Biochemist: The target is a CYTH domain-containing protein from Planctomycetota.

Its sequence is: MLEIELKLKVDFFEPIVKKLKQLGAKFDGDFIQIDAYYDDTDDSLINSDRCLRIRKHKNHLGEAIELTYKGARENHRFKTRREIGLKVEKAEELAHLFGELGYKEKLAFEKKRSLWEFNNCIVSLDELPLLGKFVEIEGPEDSIIEEVQKLLGLDNISHTPHSYAHLMEEAIVKAGIKSRKISFDMK

The starting minibinder is: MSEKERRAILVAIYQYIIAILDAAMAYVDSLIEEADGEGKKKLKEIKLELWNMKKDYMRKVRENL

Here is the predicted structure of the unmutated complex.
Amino acid sequence: MLEIELKLKVDFFEPIVKKLKQLGAKFDGDFIQIDAYYDDTDDSLINSDRCLRIRKHKNHLGEAIELTYKGARENHRFKTRREIGLKVEKAEELAHLFGELGYKEKLAFEKKRSLWEFNNCIVSLDELPLLGKFVEIEGPEDSIIEEVQKLLGLDNISHTPHSYAHLMEEAIVKAGIKSRKISFDMK
Amino acid sequence: MSEKERRAILVAIYQYIIAILDAAMAYVDSLIEEADGEGKKKLKEIKLELWNMKKDYMRKVRENL
């Protein structure tokens, strides 16, 4: 399936949450996502603009683990990639299998995500260590996503075309940080 | 059966339904590629329905973690 989403760097969530509430959007919960990205020794996936990710998705009730493959960006105004996702029961065994196939964890980071549903879209308010705050709008087509962007008062913000993994890699290098496991509790 | 076990079964079922909806949307996307005019518009309406169904099941997964 083709994933269509818009990513916007923002400074504050409060005005956006206020608009979501005023517009009757449905709040769907707060979550912590812990993402671990895998690649082979030649970095074949990242060098072809692909990714392989094990995600732990947590809330106060529990956690679920998901394996996701994302293909290279399509030639599109918004970030558009083929996506294949699978539920995983045993993240450690999956990581072990990847090791046997020559894949290693290359980057891991967490983020805080607030999920909202509005106007046929999923609106995510994301905060990441080092990177700050973002809004993602995912939907079935560009025009629907653009309408939501405008209704939230975000239409003057340019799309950020790079993945969080790409942005985190840049931030780590720029900050001179040696760790490849980035969390909010790091100093 | 514990409540945790019950939720795990529901999550597994919902994820099967999501996978079917993803496959259906991939099929509809292939039809959209070949269509034009009013036919393309109707196919996009079908895709929107499938997308909204997927969104509902994704929410059900999250509610049952």

All structures and binding effects discussed here come from computational prediction, not measurement.

What does M53Q do in the binder's second helix?

Structural biologist: It is predicted to be tolerated, ranking about level with the starting design. Neither methionine nor glutamine keeps a contact with the target here, which probably explains the indifference. The starting design remains the parent, the best so far, on which the next variant is built.

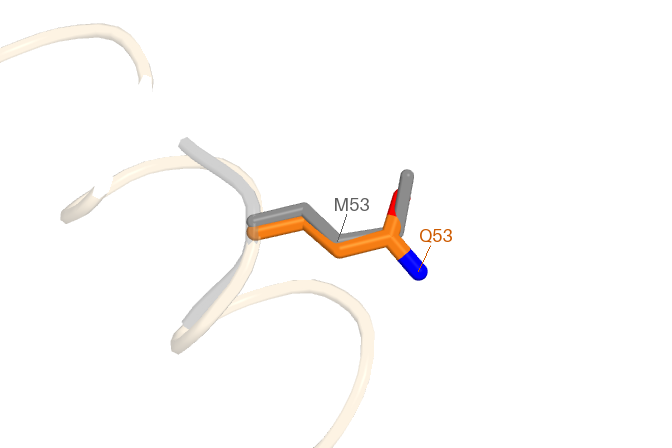
M53Q is shown with the old side chain gray and the new one orange; target residues, blue in the close-ups, are too distant to appear here. Each close-up shows one of several predicted models, with close polar atoms joined by dashes; the text counts only contacts that most of the models share.

Biochemist: What about K44L, in the same helix?

Structural biologist: It ranks lower, so lysine stays. Lys44 only grazes the target's Glu141, and with leucine there is no reliably modelled pose. Losing a positive charge near that carboxylate may matter, but that is an inference.

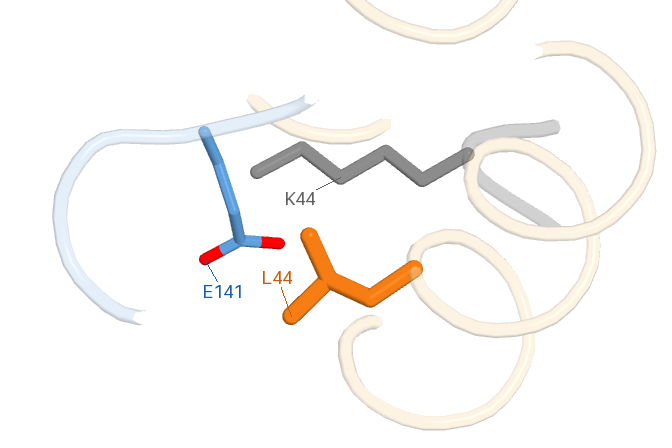
K44L is shown beside the target's Glu141.

Biochemist: And K44R?

Structural biologist: Predicted affinity is about the same, and the parent is kept. Arginine preserves the charge and turns the glancing contact with the target's Glu141 into a salt bridge, without any evident benefit.

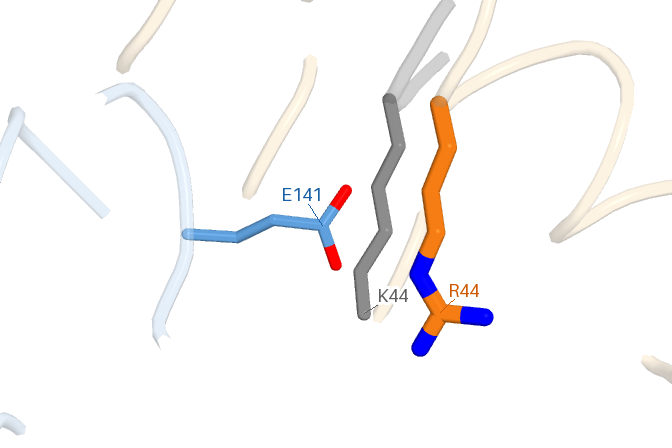
K44R is shown with the target's Glu141.

Biochemist: How does W51Y fare, midway along the second helix?

Structural biologist: It is predicted to be damaging. The binder's Trp51 hydrogen-bonds to the backbone of the target's Asn120 and lies against Ile122, Glu138, Gly139 and Pro140. The tyrosine variant cannot be placed with confidence. Its smaller ring, with a differently positioned donor, plausibly cannot supply both the broad cover and the hydrogen bond.

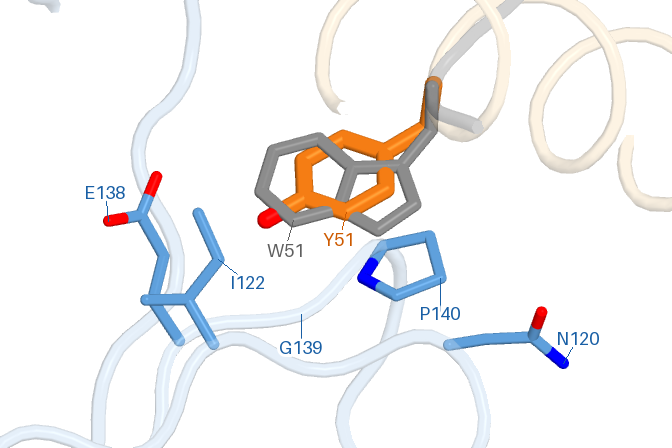
W51Y is shown among the target's Asn120, Ile122, Glu138, Gly139 and Pro140.

Biochemist: What happens with W51M?

Structural biologist: Predicted affinity is lower, again without a dependable pose. Methionine is hydrophobic but has neither a flat ring nor a side-chain hydrogen-bond donor, which suggests that greasiness alone is insufficient here. Trp51 stays.

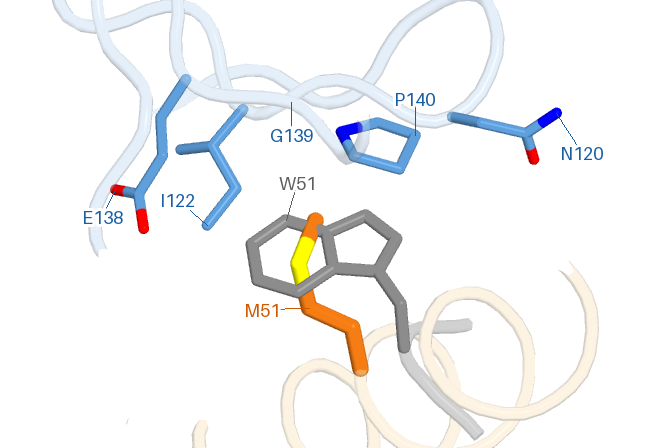
W51M is shown with the target's Asn120, Ile122 and Glu138 through Pro140.

Biochemist: And K55R, one helical turn along?

Structural biologist: It ranks about level and is not adopted. Lys55 forms a salt bridge with the target's Glu117 and touches Asn120 and Ile122. Arginine keeps the bridge and rests against Glu117 and Ile122, so one long cation seems to stand in for the other.

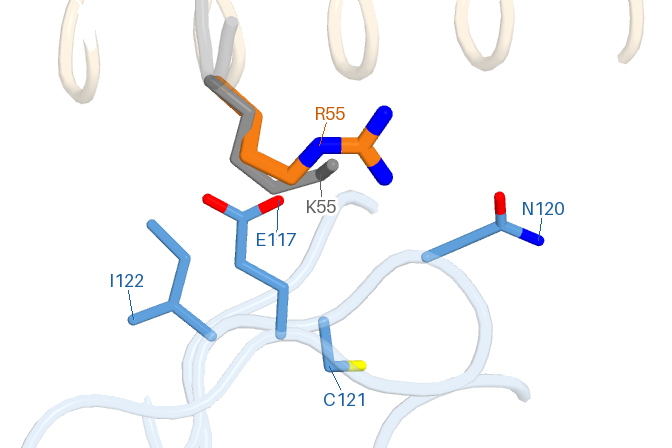
K55R is shown with the target's Glu117, Asn120, Cys121 and Ile122.

Biochemist: What does D29E do in the first helix?

Structural biologist: Predicted affinity hardly moves, and the parent stands. Asp29 brushes the target's Leu2, whereas the longer glutamate finds no lasting partner. Elsewhere, binder Leu65 gains contact with target His57, while binder Met25 loses target Met1.

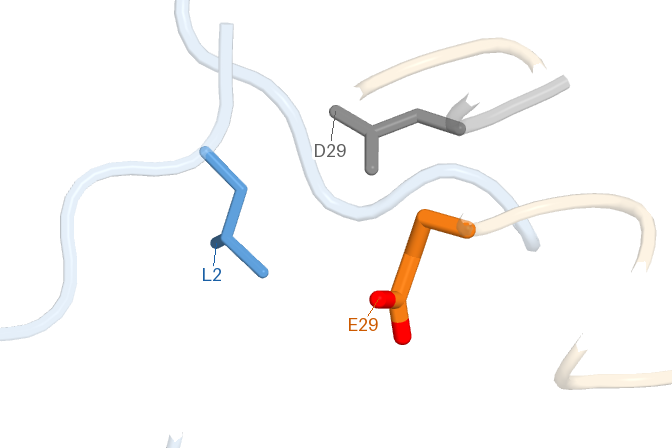
D29E is shown near the target's Leu2.

Biochemist: How about K54W, in the second helix?

Structural biologist: It ranks higher and becomes the parent. Lys54 scarcely reaches the target's Met1, but tryptophan settles against both Met1 and Ile122. Covering those hydrophobic side chains with a broad ring is the likely benefit, even though the binder's Met58 loses its own contact with Ile122.

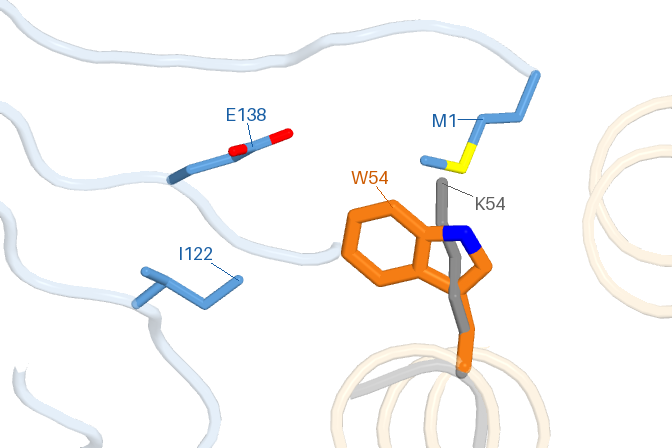
K54W is shown with the target's Met1, Ile122 and Glu138.

Biochemist: And E63W, near the end of that helix?

Structural biologist: It is predicted to be tolerated, with no gain, and is not carried forward. Glu63 skims the target's Leu61, while tryptophan leans on Asp28. Binder Leu65 picks up target His57 and Lys58, but binder Arg62 loses its salt bridge to target Asp28 and its packing against Phe31 and Leu115. The gains and losses may cancel.

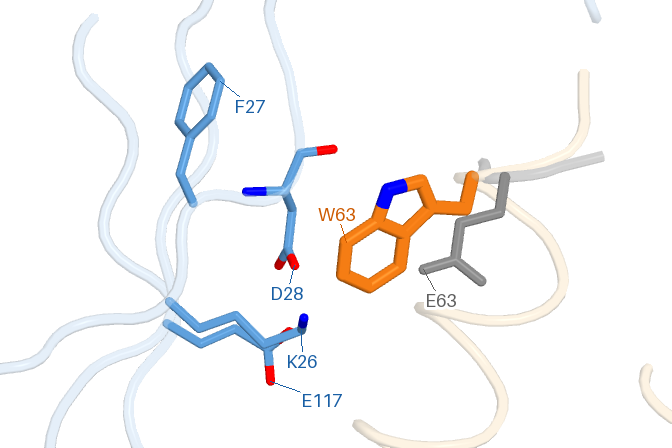
E63W is shown with the target's Lys26, Phe27, Asp28 and Glu117.

Biochemist: What comes of Y27K, in the first helix?

Structural biologist: The ranking is essentially unchanged, so the parent stays. Neither side chain engages the target consistently, which may be why such different chemistry makes so little difference.

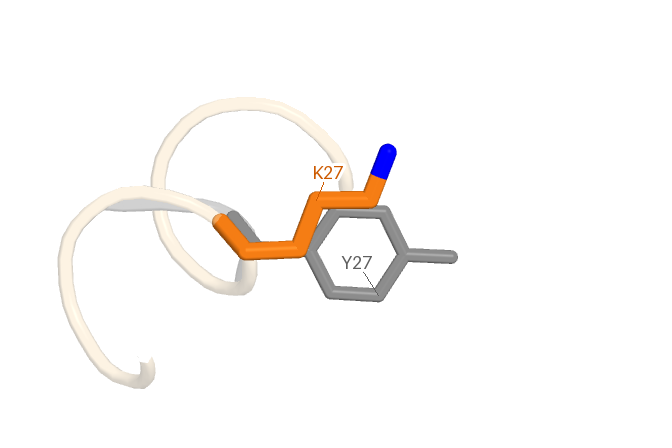
Y27K is shown with no target residue near enough to draw.

Biochemist: What about K55M?

Structural biologist: Predicted affinity is similar to the parent's, so the edit is not kept. Methionine gives up the salt bridge to the target's Glu117, still lies against Glu117, Asn120 and Ile122, and adds Cys121. Meanwhile, binder Trp51 loses contact with target Ile122. It looks like an even trade.

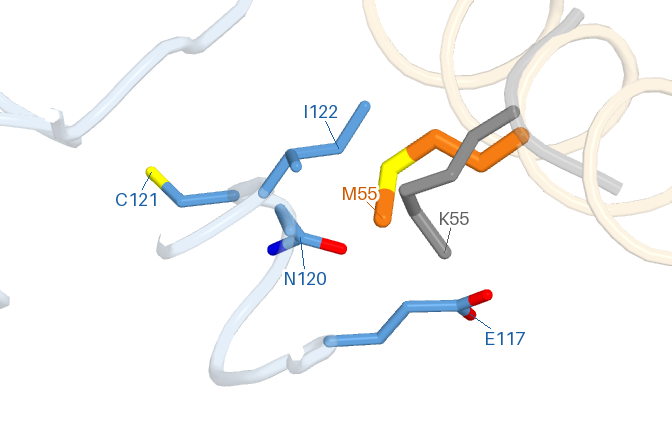
K55M is shown beside the target's Glu117, Asn120, Cys121 and Ile122.

Biochemist: How does R62Y fare, late in the second helix?

Structural biologist: It is predicted to be advantageous and joins K54W in the parent. Arg62 bridges to the target's Asp28 and touches Phe31 and Leu115. Tyrosine loses the bridge, keeps that packing, and adds target His57 and a backbone hydrogen bond with Asn59. A ring probably suits this aromatic and hydrophobic patch. At the target's Lys87, a hydrogen bond from binder Gln15 also replaces a contact from binder Val11.

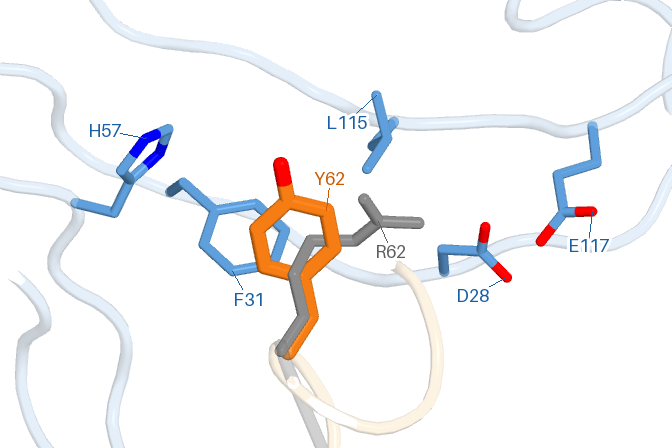
R62Y is shown with the target's Asp28, Phe31, His57, Leu115 and Glu117.

Biochemist: What does K55M do on this parent?

Structural biologist: Now predicted affinity is higher, and the edit is carried forward. The local exchange is the same: the salt bridge to the target's Glu117 goes and contact with Cys121 appears. This time binder Trp51 loses no contact, although binder Glu33 comes near the like-charged target Glu74. The parents differ only by R62Y, so the effect appears to depend on context, though the contacts do not settle why.

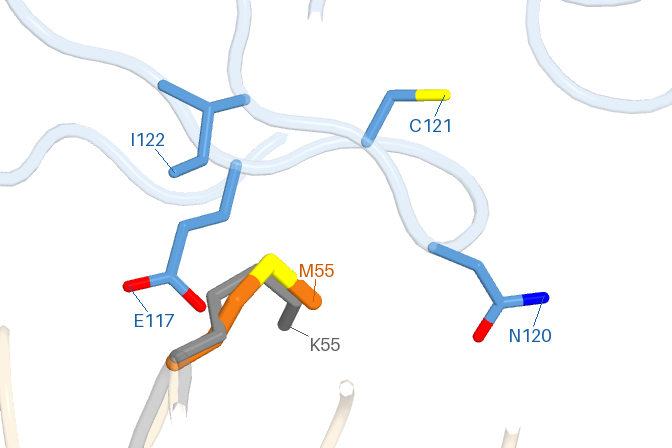
K55M is shown on the Tyr62 parent with the target's Glu117, Asn120, Cys121 and Ile122.

Biochemist: And M55W?

Structural biologist: It ranks far lower, so Met55 stays. Tryptophan hydrogen-bonds to the target's Glu117 and still touches Glu117 and Ile122, but loses Asn120 and Cys121. Further along, binder Tyr62 loses its hydrogen bond to target Asn59, and binder Arg59 leaves target Lys26. Binder Leu65 gains target Phe31, and binder Asp56 is no longer close to the like-charged Glu117, yet neither compensates. The bulky ring may shift how the helix sits.

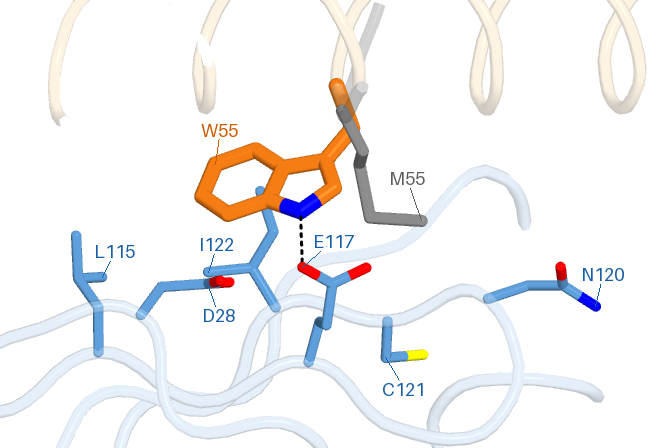
M55W is shown with the target's Asp28, Leu115, Glu117, Asn120, Cys121 and Ile122.

Biochemist: What about Q15N, in the first helix?

Structural biologist: This variant ranks higher and becomes the parent. In the modelled comparison, both glutamine and the shorter asparagine rest against the target's Lys87, so the contacts do not explain the gain.

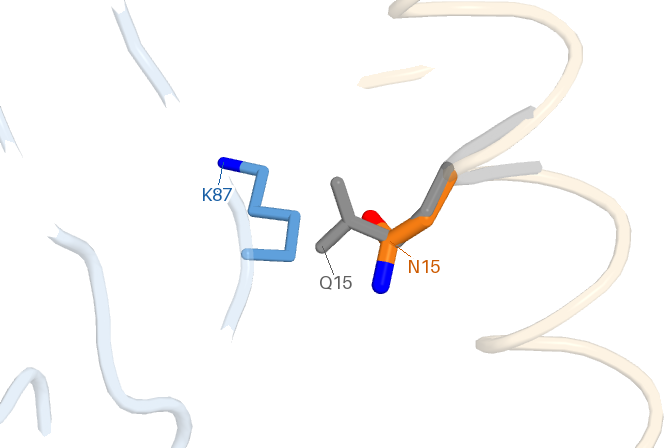
Q15N is shown beside the target's Lys87.

Biochemist: What happens with Y62R, which restores the starting residue?

Structural biologist: Predicted affinity is lower, and tyrosine is retained. Arginine keeps the target's Phe31 and Leu115 and forms salt bridges with Asp28 and Glu117, but gives up His57 and the hydrogen bond to Asn59. Charge pairing again appears to be worth less here than the fit of tyrosine.

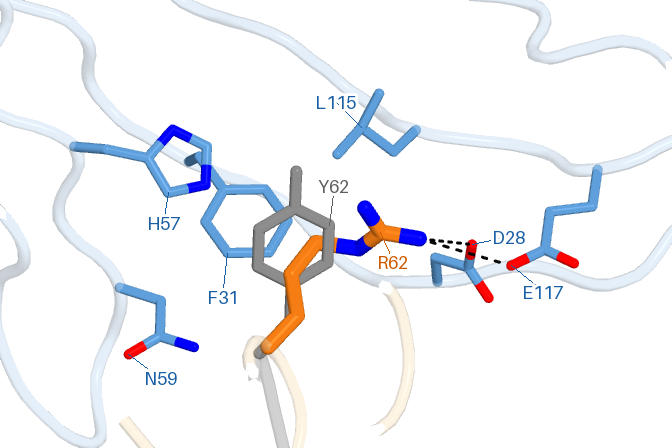
Y62R is shown with the target's Asp28, Phe31, His57, Asn59, Leu115 and Glu117.

Biochemist: How does L48K do, in the second helix?

Structural biologist: It is predicted to be tolerated, ranking about level, and the parent is unchanged. Both side chains lie against the target's Asn120, lysine presumably using its hydrocarbon stem. Lysine also reaches target Ile144, and binder Leu65 meets target Glu63, with no clear advantage.

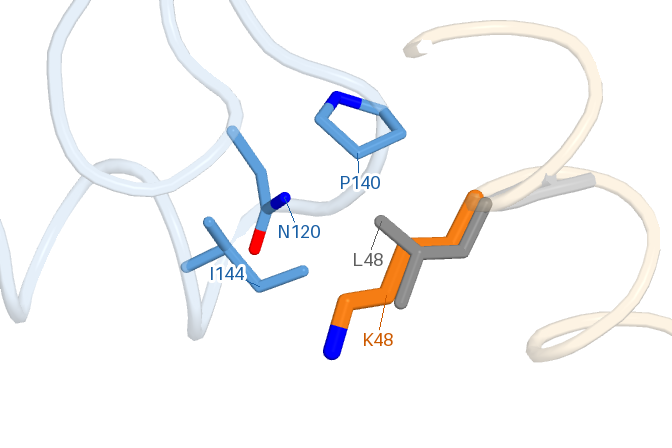
L48K is shown with the target's Asn120, Pro140 and Ile144.

Biochemist: And Y62L?

Structural biologist: That edit is predicted to be damaging and is dropped. Leucine keeps the target's Phe31 but loses His57, Leu115 and the hydrogen bond to Asn59. Binder Leu65 also contacts Phe31 without making up the difference. A smaller hydrophobic residue seems unable to span the patch.

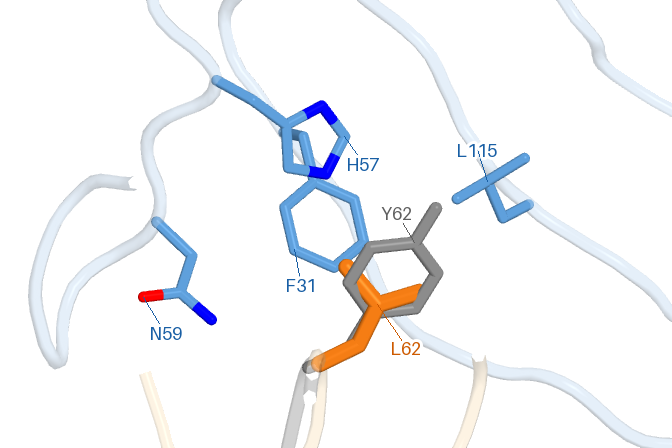
Y62L is shown with the target's Phe31, His57, Asn59 and Leu115.

Biochemist: Which design is best overall?

Structural biologist: The one carrying Q15N, K54W, K55M and R62Y. It ranks far higher than the start, and its interface is confidently predicted.

Its sequence is: MSEKERRAILVAIYNYIIAILDAAMAYVDSLIEEADGEGKKKLKEIKLELWNMWMDYMRKVYENL

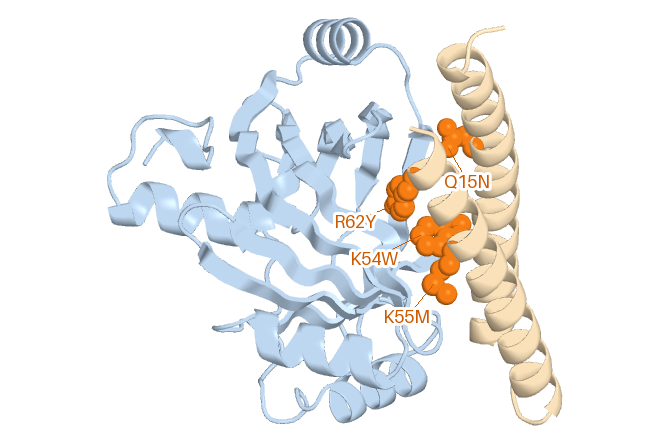
The whole final complex is shown with the target pale blue, the binder pale orange and the side chains that differ from the start as orange spheres.

Biochemist: So what does this target want from a binder?

Structural biologist: The predictions favor a second helix that fits closely against the target's strands and neighboring loops. They favor tryptophan at binder position 51, bonded to the target's Asn120 backbone, and another at 54, covering target Met1 and Ile122. At 55, flexible methionine is preferred once Tyr62 is present. At 62, tyrosine spans the target's Phe31, His57 and Leu115. In the first helix, Asn15 is favored beside target Lys87, for unclear reasons.

Polar contacts surround this core in the final model. Binder Lys44 pairs with target Glu141, binder Arg59 pairs with target Glu117, and binder Asn52 hydrogen-bonds to target Asn120, although no variant tests Arg59 or Asn52.

The predictions argue against leucine at binder position 44, tyrosine or methionine at 51, arginine or leucine at 62, and especially tryptophan at 55. The edits tried at 27, 29, 48, 53 and 63 make little difference, and an added salt bridge does not by itself ensure higher predicted affinity.